Mutations in a minibinder against RNA 2',3'-cyclic phosphodiesterase

The binder covers a patch of strands and neighbouring loops, where aromatic rings and prolines lie among charged side chains. This surface belongs to an RNA 2',3'-cyclic phosphodiesterase from Oxalobacteraceae.

Target sequence, possibly one domain of the protein: MHDDTGPQKLFFALWPEPAERDALAPWQTLVRGRPVVTANLHLTLAFLGWQPAAAVAPLMAILDGLRVPPLELAFDMVGYFSGQRIAWAGMRAPPPALLALQEQLIAALAQAGFSADSHGPFRPHVTLTRHAPAPEVQIATPVHWRHAQVALMRSGTPDGVYRVLRARRS

Starting binder, 65 residues: QDLPPDELRALVDRAKLELGTIRTYREFRAYRRRMLREAKDKGAEAERQIMALLKEQEDDGSSFQ

Structure prediction before any mutation:
């Protein structure tokens, strides 16, 4: 679907390179549940939901204005959100630069009049499976994302594959 | 009788934008009830598309507080 004139479901994410996505994908088989589309593995920074098409240009400008530091992520644990019943890849000690980037993004969005979803403190994670029971998995070998881009993403496509609208290298 | 294509698109687009402003599950539940009633009055295809949209929103629990 290529309808750019109607509402668009939008979010900001760290979007990995294909090799980095492929390195994490095996974790989807270590946990039970319905795996998310492997091509969609990502780390959400801010979820905006449905927005008018006119929002895309100012959101791209916000992305272009971010200070994006070098980010080195080491996924070393599997976590669980019991309320949503999702199993996810996480980091025991998320980099402060990632936390600061997310805070910068939220502040810039609020300043521009955009509301992003907030469910308490930012808990960086990559969703692996939905409809999952609590996992009992220990990670022996961390997976690293060193080259993920900060991206404005569109979801809600018929094929279920997310689209990158604009990206910045970390 | 189902809505003309333009009116169906406008209904679905309006629903998307209204969902984009909802922040709590309580708000979502109230919206879901109202919108399903409206969609039923507009025909089977409108009801089907609105039900699919609302189901997608409910399954994306990250959209609610």
């Amino acid at each position: 679907m290529h309808d750019d004139t109607g509402p668009q479901k939008l979010f900001f994410a760290l979007w990995p390179e294909p090799a980095e996505r492929d390195a994490l994908a095996p974790w989807q088989t270590l946990v039970r549940g319905r795996p998310v589309v492997t091509a969609n593995l990502h780390l959400t920074l801010a979820f905006l939901g449905w927005q008018p098409a006119a929002a895309v240009a100012p959101l791209m400008a916000i992305l272009d204005g971010l200070r994006v530091p070098p980010l080195e992520l080491a996924f070393d644990m599997v976590g669980y959100f019991s309320g949503q019943r999702i199993a996810w890849a996480g980091m025991r000690a998320p980099p402060p630069a990632l936390l600061a980037l997310q805070e910068q993004l939220i502040a810039a969005l609020a300043q521009a009049g955009f509301s992003a979803d907030s469910h308490g403190p930012f808990r960086p994670h990559v969703t692996l499976t939905r409809h999952a029971p609590a996992p009992e998995v220990q990670i022996a070998t961390p997976v690293h994302w060193r080259h993920a881009q900060v991206a404005l993403m569109r979801s809600g496509t018929p094929d279920g594959v997310y689209r990158v609208l604009r990206a910045r290298r970390s | 009788q189902d809505l003309p294509p333009d009116e169906l698109r406008a209904l679905v687009d309006r629903a998307k934008l209204e969902l984009g402003t909802i922040r709590t599950y309580r708000e979502f539940r109230a919206y879901r009830r109202r919108m399903l009633r409206e969609a039923k009055d507009k025909g089977a295809e409108a009801e089907r598309q609105i039900m699919a949209l609302l189901k997608e929103q409910e399954d994306d629990g990250s959209s609610f507080q």

Every structure and binding outcome here is computed, and none is measured. Each mutant is made from the running best and compared with it, beginning with the starting binder. Target residues are always marked as the target's; all others belong to the binder.

1. Are p.Gln57Tyr in helix 3 and p.Ser63Asn in the C-terminal loop worth making? Result: Probably not; binding is predicted to fall sharply. Tyr57 loses the glutamine's faint contact with target Lys9 and Trp50, while Asn63 still rests on target Phe47. Gln65 gains contact with target His119, but Leu53 leaves target Trp50 and Glu56 loses its salt bridge to target Lys9, suggesting a loosened helix 3.

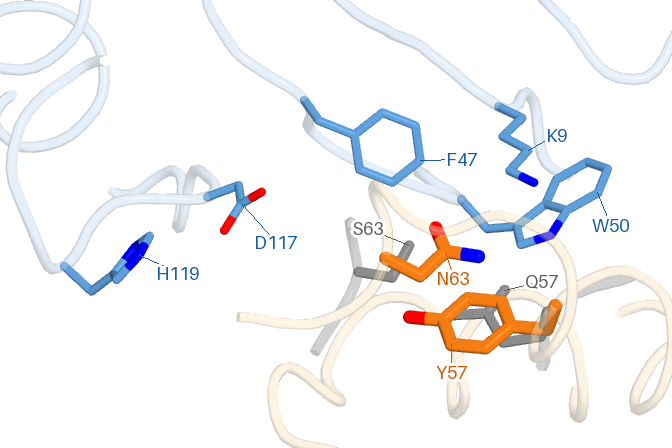
Mutations p.Ser63Asn and p.Gln57Tyr near target Lys9, Phe47 and Trp50, with old side chains gray, new ones orange and target residues blue. Only one of the repeated predictions is pictured each time, with dashes for its possible hydrogen bonds; some don't hold up in repeat predictions, and the text doesn't count them.

2. What impact do p.Lys16Val in helix 1 and p.Ser62His in the loop have? Result: Predicted binding strength decreases greatly. In the running best, Lys16 lies against target Pro7 and Trp50, and Ser62 has a backbone hydrogen bond with target His119. The mutant cannot be placed reliably, so its contacts offer no explanation.

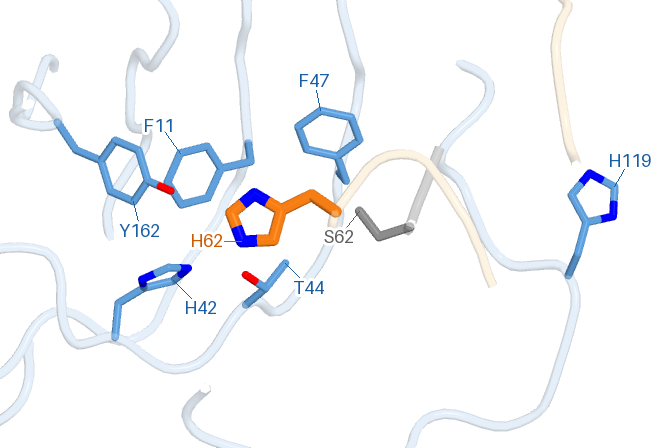
Mutation p.Ser62His near target His42, Thr44, Phe47 and His119.

3. Do p.Lys16Phe and p.Ser63Asn help or hurt? Result: They are predicted to hurt badly. No dependable binding arrangement emerges. A rigid ring may fit poorly where the flexible lysine meets target Pro7 and Trp50, although the change beside target Phe47 at position 63 could also be responsible.

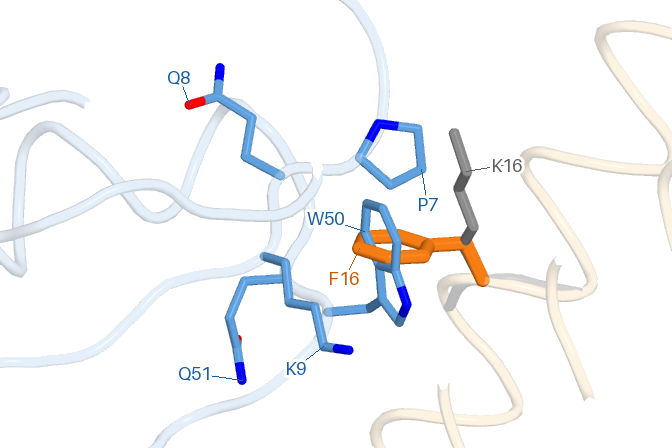
Mutation p.Lys16Phe, laid onto the running best's pose, beside target Pro7 and Trp50.

4. What consequence do p.Asp13Val in helix 1 and p.Glu56Thr in helix 3 have? Result: Modelled binding becomes much weaker. Val13 sits on target Pro7 as aspartate does, but the short, neutral Thr56 cannot keep the salt bridge to target Lys9, a plausible cost. Leu17 also loses target Gln51, while Gln57 gains a hydrogen bond to target Trp50.

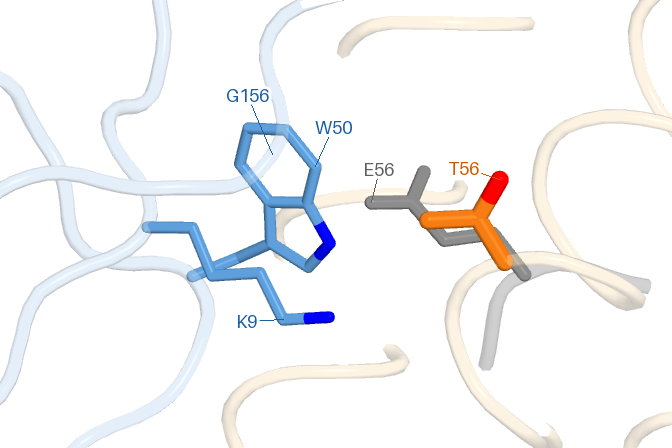
Mutation p.Glu56Thr with target Lys9, Trp50 and Gly156.

5. Is the mutant with p.Leu17Glu in helix 1 and p.Gly61Pro in the loop stronger or weaker than the running best? Result: Far weaker, by prediction. Leu17 nestles against target Pro7, Gln51 and Pro52, whereas Gly61 has no lasting partner. The mutant's placement is uncertain, but a charge would probably suit those nonpolar proline rings poorly.

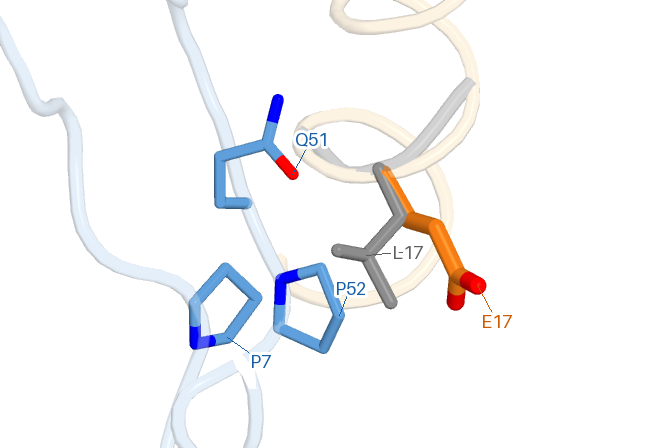
Mutation p.Leu17Glu, laid onto the running best's pose, beside target Pro7, Gln51 and Pro52.

6. Is it worth introducing p.Asp13Ile and p.Gln57Asp? Result: Probably not; a fall in binding is predicted. Ile13 stays on target Pro7, and Asp57 turns glancing contacts into a salt bridge with target Lys9 and a hydrogen bond to target Trp50. However, Glu56 loses its bridge to that lysine and Leu17 leaves target Gln51, which may outweigh the gains.

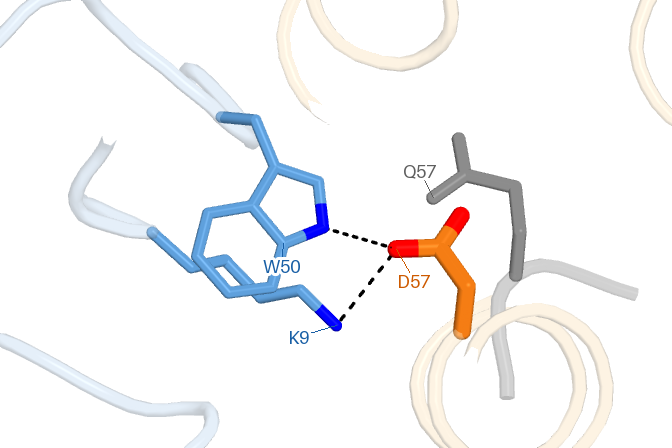
Mutation p.Gln57Asp with target Lys9 and Trp50.

7. How do p.Arg9Asn and p.Leu17Tyr, both in helix 1, affect binding strength? Result: It is predicted to decrease steeply. The complex is too uncertain to show new contacts. Neutral asparagine cannot reproduce the salt bridge from Arg9 to target Asp3, and tyrosine may be too bulky for the leucine's place by target Pro7 and Pro52.

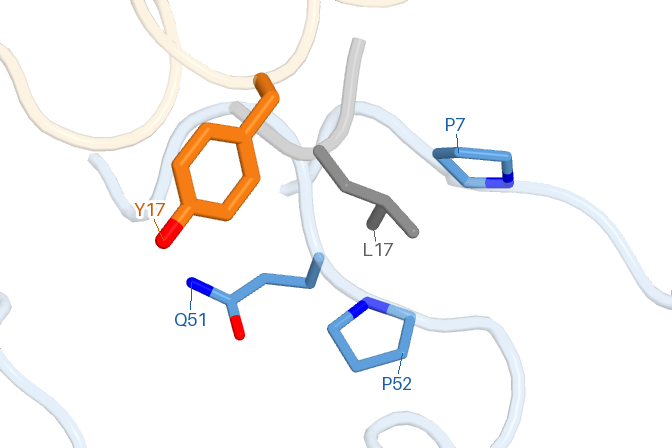
Mutation p.Leu17Tyr with target Pro7, Gln51 and Pro52.

8. Does pairing p.Leu17Phe with the loop mutation p.Phe64Tyr help or hurt? Result: It hurts predicted binding severely. The mutant finds no convincing position on the target. Since Phe64 only grazes target Asp117 and His119, the more closely packed position 17 is the likelier cause, which would mean hydrophobicity alone is insufficient there.

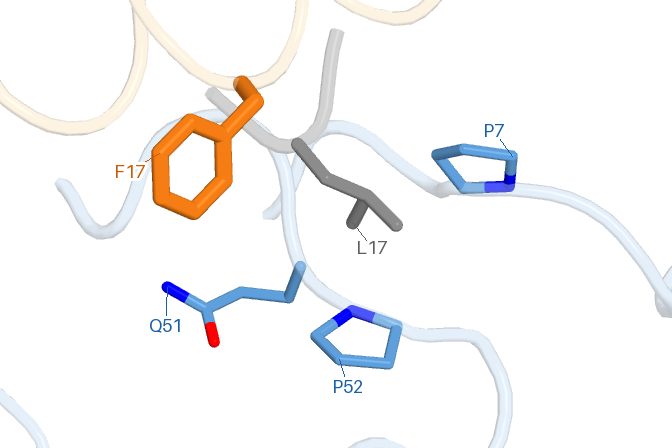
Mutation p.Leu17Phe with target Pro7, Gln51 and Pro52.

9. What follows from p.Gly20Ile in helix 1 and p.Leu53Tyr in helix 3? Result: Binding is expected to become much weaker. Gly20 skims target Leu48 and Trp50, and Leu53 leans on the same tryptophan. Enlarging both may crowd its ring, though there is no trustworthy model of the mutant complex to confirm this.

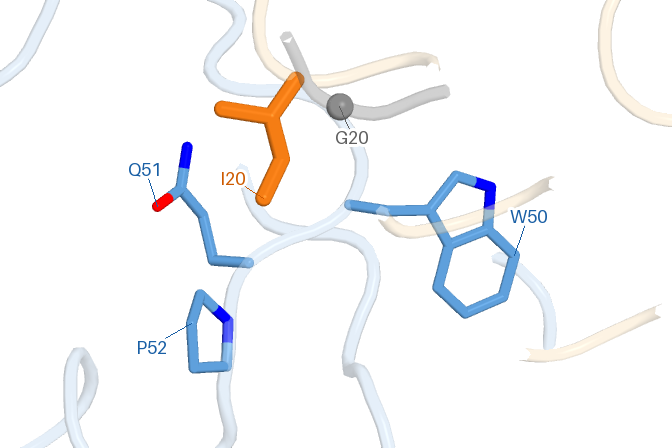
Mutation p.Gly20Ile with target Trp50, Gln51 and Pro52.

10. Do p.Arg9Lys, p.Leu17Thr and p.Glu56Trp give a stronger or weaker binder? Result: A much weaker one, as computed. Binder Lys9 keeps the bridge to target Asp3, but Thr17 retains only a brush with target Pro7. Trp56 trades the bridge to target Lys9 for packing on target Gly156, Thr157, Pro158 and Gly160, and Asp13 comes near the like charge of target Asp3. New links from Gln57 to target Trp50 and Asp59 to target Arg34 apparently cannot compensate.

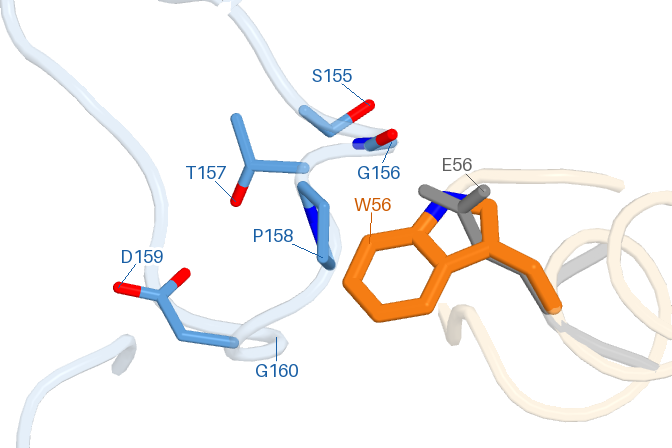
Mutation p.Glu56Trp, with the old binder laid onto the new pose, beside target Ser155 through Gly160.

11. Are p.Arg9Lys and p.Gln57Glu worth making? Result: Probably, yes; a gain in binding is predicted. Binder Lys9 preserves the bridge to target Asp3. Unlike the loosely engaged glutamine, Glu57 hydrogen-bonds to target Trp50 and takes over the salt bridge to target Lys9 from Glu56. Asp57 does likewise in mutant 6, so these bonds alone do not explain the gain. Both mutations enter the running best.

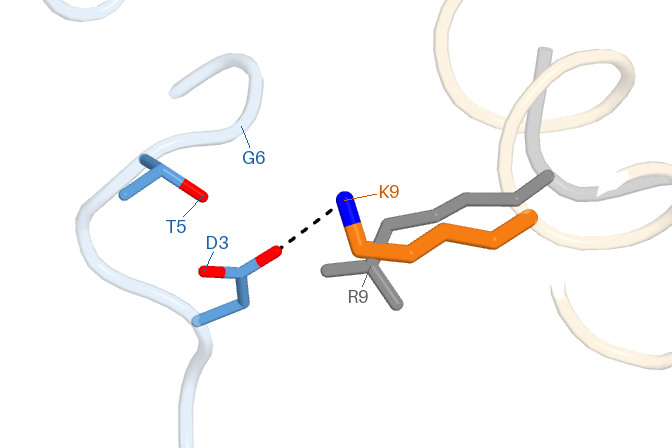
Mutation p.Arg9Lys with target Asp3, Thr5 and Gly6.

12. What impact do p.Gly61Pro and p.Ser62Asp have? Result: Predicted binding strength increases. Where glycine has no stable contact, Pro61 presses against target Thr127 and Arg130. Asp62 keeps the serine's packing on target Phe47, adds packing on target Thr44 and hydrogen-bonds to target His42 and Thr44. The binder shifts, and Asp59 gains a backbone hydrogen bond with target Arg130. Proline may stiffen the loop while the carboxylate anchors it. Both mutations are carried forward.

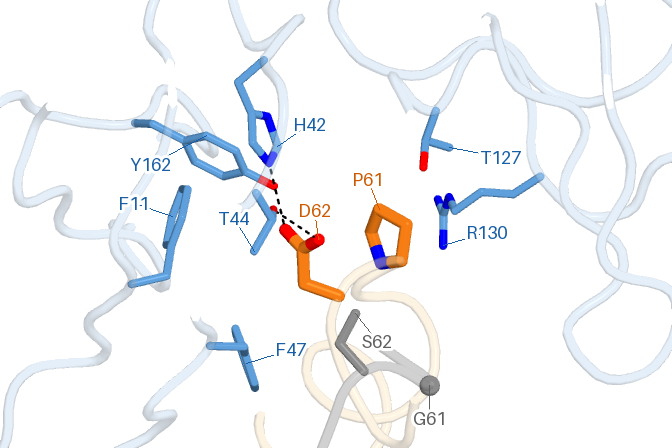
Mutations p.Gly61Pro and p.Ser62Asp with target His42, Thr44, Phe47, Thr127 and Arg130.

13. Do p.Asp13Tyr and p.Gly20Leu help or hurt? Result: They are expected to hurt greatly. Asp13 lies on target Pro7, and Gly20 passes close to target Leu48 and Trp50. The mutant has no reliable docked position, perhaps because larger side chains hold helix 1 away from this surface.

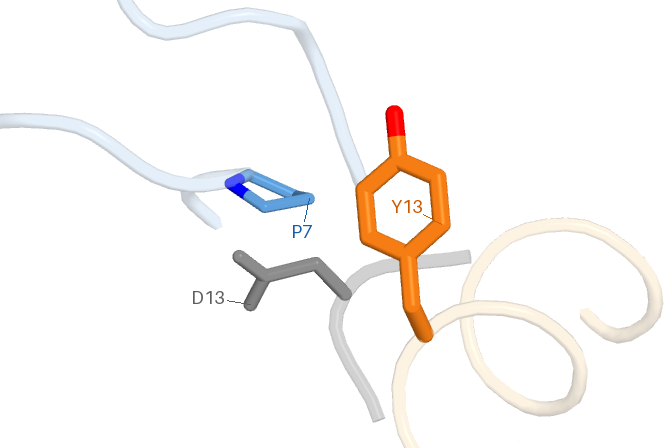
Mutation p.Asp13Tyr beside target Pro7.

14. What consequence do p.Glu57Gln, p.Ser63Ala and p.Phe64Tyr have? Result: Modelled binding becomes stronger. Gln57 exchanges the glutamate's bonds to target Lys9 and Trp50 for a hydrogen bond to that lysine, and Glu56 settles against target Lys9 and Gly156. Ala63 packs against target Phe47, which serine now hardly reaches, while Tyr64 only skims target Gln84, Asp117 and His119. A methyl group plausibly suits the aromatic face, but no mutation is tested alone. All three join the running best.

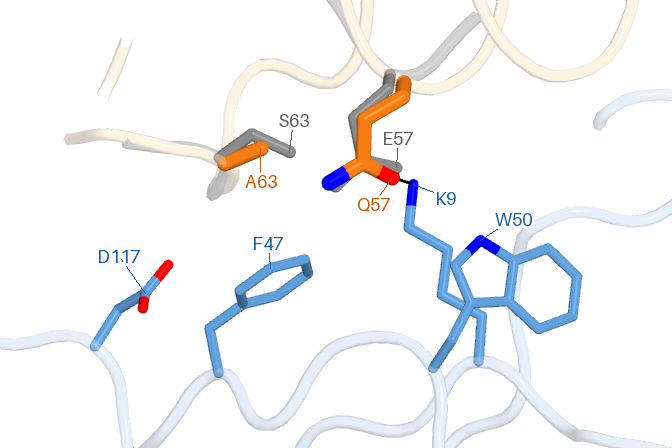
Mutations p.Glu57Gln and p.Ser63Ala with target Lys9, Phe47, Trp50 and Asp117.

15. Is the helix 3 mutant with p.Leu53Phe, p.Gln57Asn and p.Glu58Asp stronger or weaker than the running best? Result: Far weaker, by prediction. Phe53 stays on target Trp50, and Asp58 gains a backbone hydrogen bond with target Arg130. The shorter Asn57 loses the hydrogen bond to target Lys9, and Glu56 loses its salt bridge there and its packing on target Lys9 and Gly156. Releasing the lysine probably contributes.

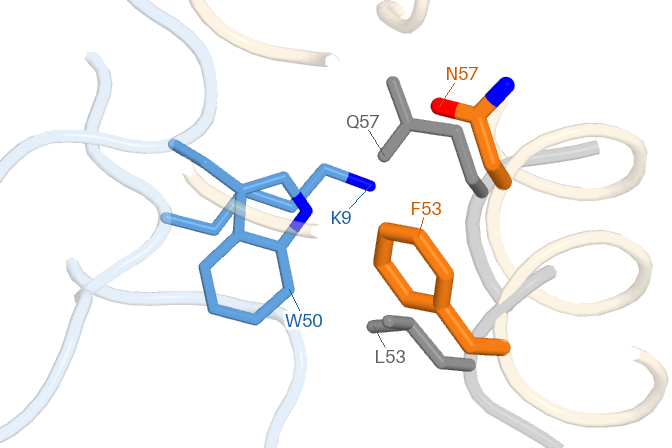
Mutations p.Leu53Phe and p.Gln57Asn with target Lys9 and Trp50.

16. Is it worth combining p.Lys9Glu, p.Lys16Leu and p.Asp62Phe? Result: Probably not; a large loss of binding is predicted. With no credible pose, any of the three could be responsible. Glu9 would face the like charge of target Asp3, Leu16 alters the side chain lying on target Pro7 and Trp50, and Phe62 cannot keep the hydrogen bonds to target His42 and Thr44.

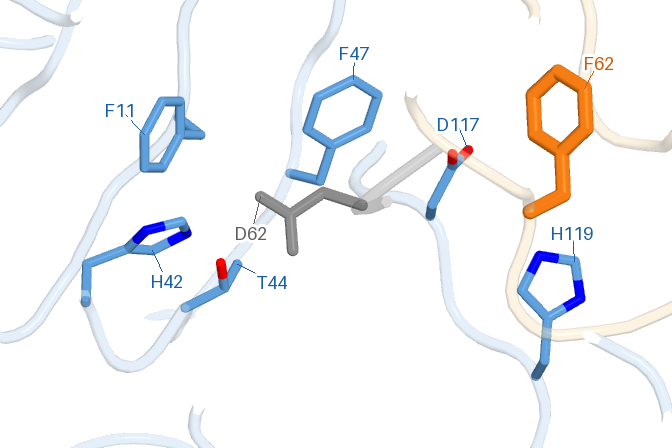
Mutation p.Asp62Phe, laid onto the running best's pose, near target His42, Thr44 and Phe47.

17. How do p.Asp13Lys and p.Ala63Leu affect binding strength? Result: It is computed to decrease sharply. Lys13 still meets target Pro7, and Leu63 still meets target Phe47. Elsewhere, Arg23 loses a salt bridge to target Asp117, and Glu56 stops packing against target Lys9 and Gly156. The longer side chains may nudge the binder out of its fit.

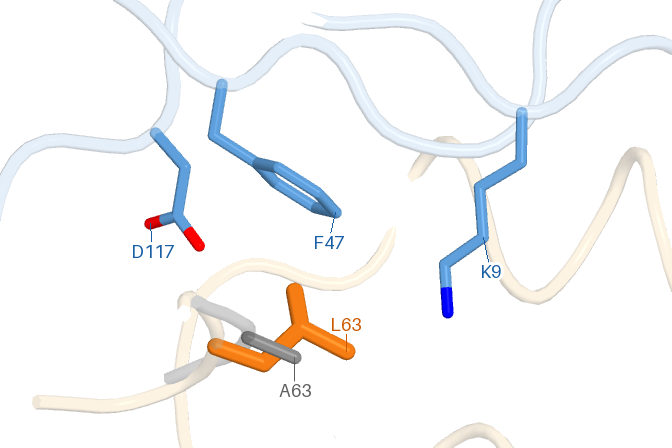
Mutation p.Ala63Leu with target Lys9, Phe47 and Asp117.

18. Do p.Lys55Glu in helix 3 and p.Asp62Ser help or hurt? Result: They hurt predicted binding greatly. Neither residue at position 55 engages the target steadily. Ser62 keeps target Phe47 but loses target His42 and Thr44, while Arg23 gains a hydrogen bond to target Ser115. Losing the aspartate's bonds is the likelier cause, though the charge reversal at 55 cannot be excluded.

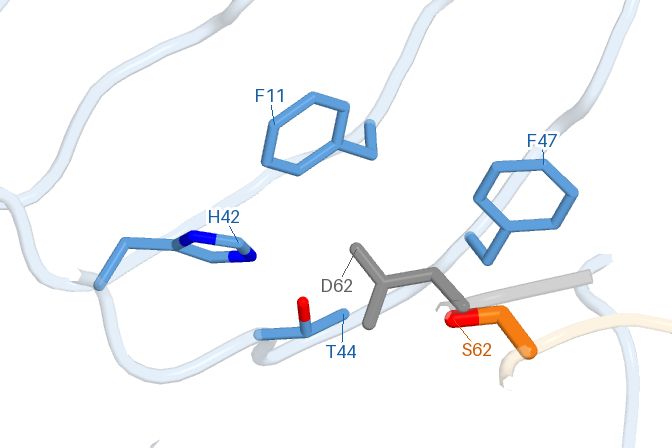
Mutation p.Asp62Ser with target Phe11, His42, Thr44 and Phe47.

19. What follows from p.Leu17Val with the loop mutations p.Arg23Ala and p.Asp60Gly? Result: Binding is expected to become far weaker. The mutant's position is unresolved, but each mutation trims a contacting side chain. Valine may underfill the leucine's site, alanine cannot bridge to target Asp117, and glycine lacks the side chain that pairs with target Lys9 and rests on target Phe47.

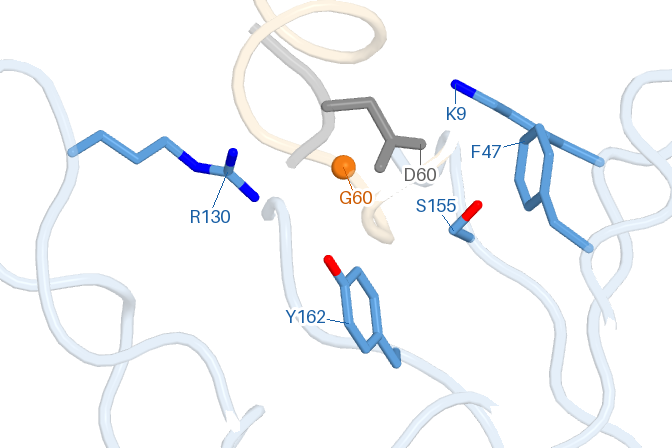
Mutation p.Asp60Gly with target Lys9, Phe47 and Arg130.

The best design overall is mutant 14, predicted to bind far better than the start. It carries p.Arg9Lys, p.Gly61Pro, p.Ser62Asp, p.Ser63Ala and p.Phe64Tyr, with position 57 back at glutamine.

Final sequence: QDLPPDELKALVDRAKLELGTIRTYREFRAYRRRMLREAKDKGAEAERQIMALLKEQEDDPDAYQ

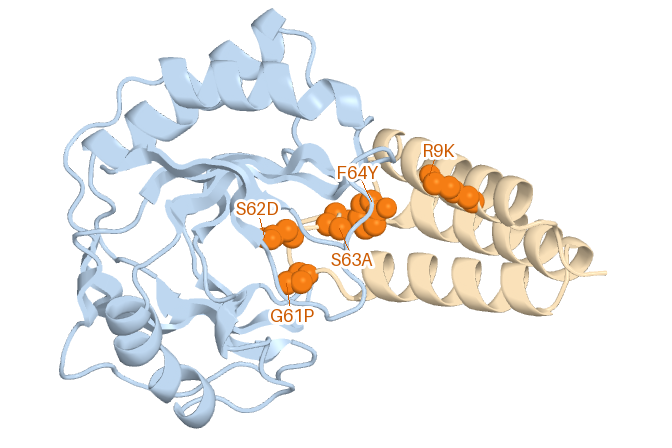
The whole final complex, with the target pale blue, the binder pale orange and side chains that differ from the start as orange spheres.

What this target wants must be inferred from mutations made in combination. The predictions favor a C-terminal loop of acidic and compact residues: Asp59 and Asp60 to pair with target Arg130 and Lys9 respectively, proline at 61 against target Thr127 and Arg130, aspartate at 62 to bond with target His42 and Thr44, and a small alanine at 63 on target Phe47. In helix 3 they favor Leu53 on target Trp50, with Glu56 and Gln57 long enough to reach target Lys9.

In helix 1 they favor a positive residue at 9 facing target Asp3, with Asp13, Lys16, Leu17 and Leu19 covering the patch around target Pro7 and Trp50. Just beyond it, Arg23 supplies a positive partner for target Asp117. The predictions argue against replacing Asp13, Lys16 or Leu17, adding bulk at positions 20 or 63, and removing the carboxylates at 56, 60 or 62.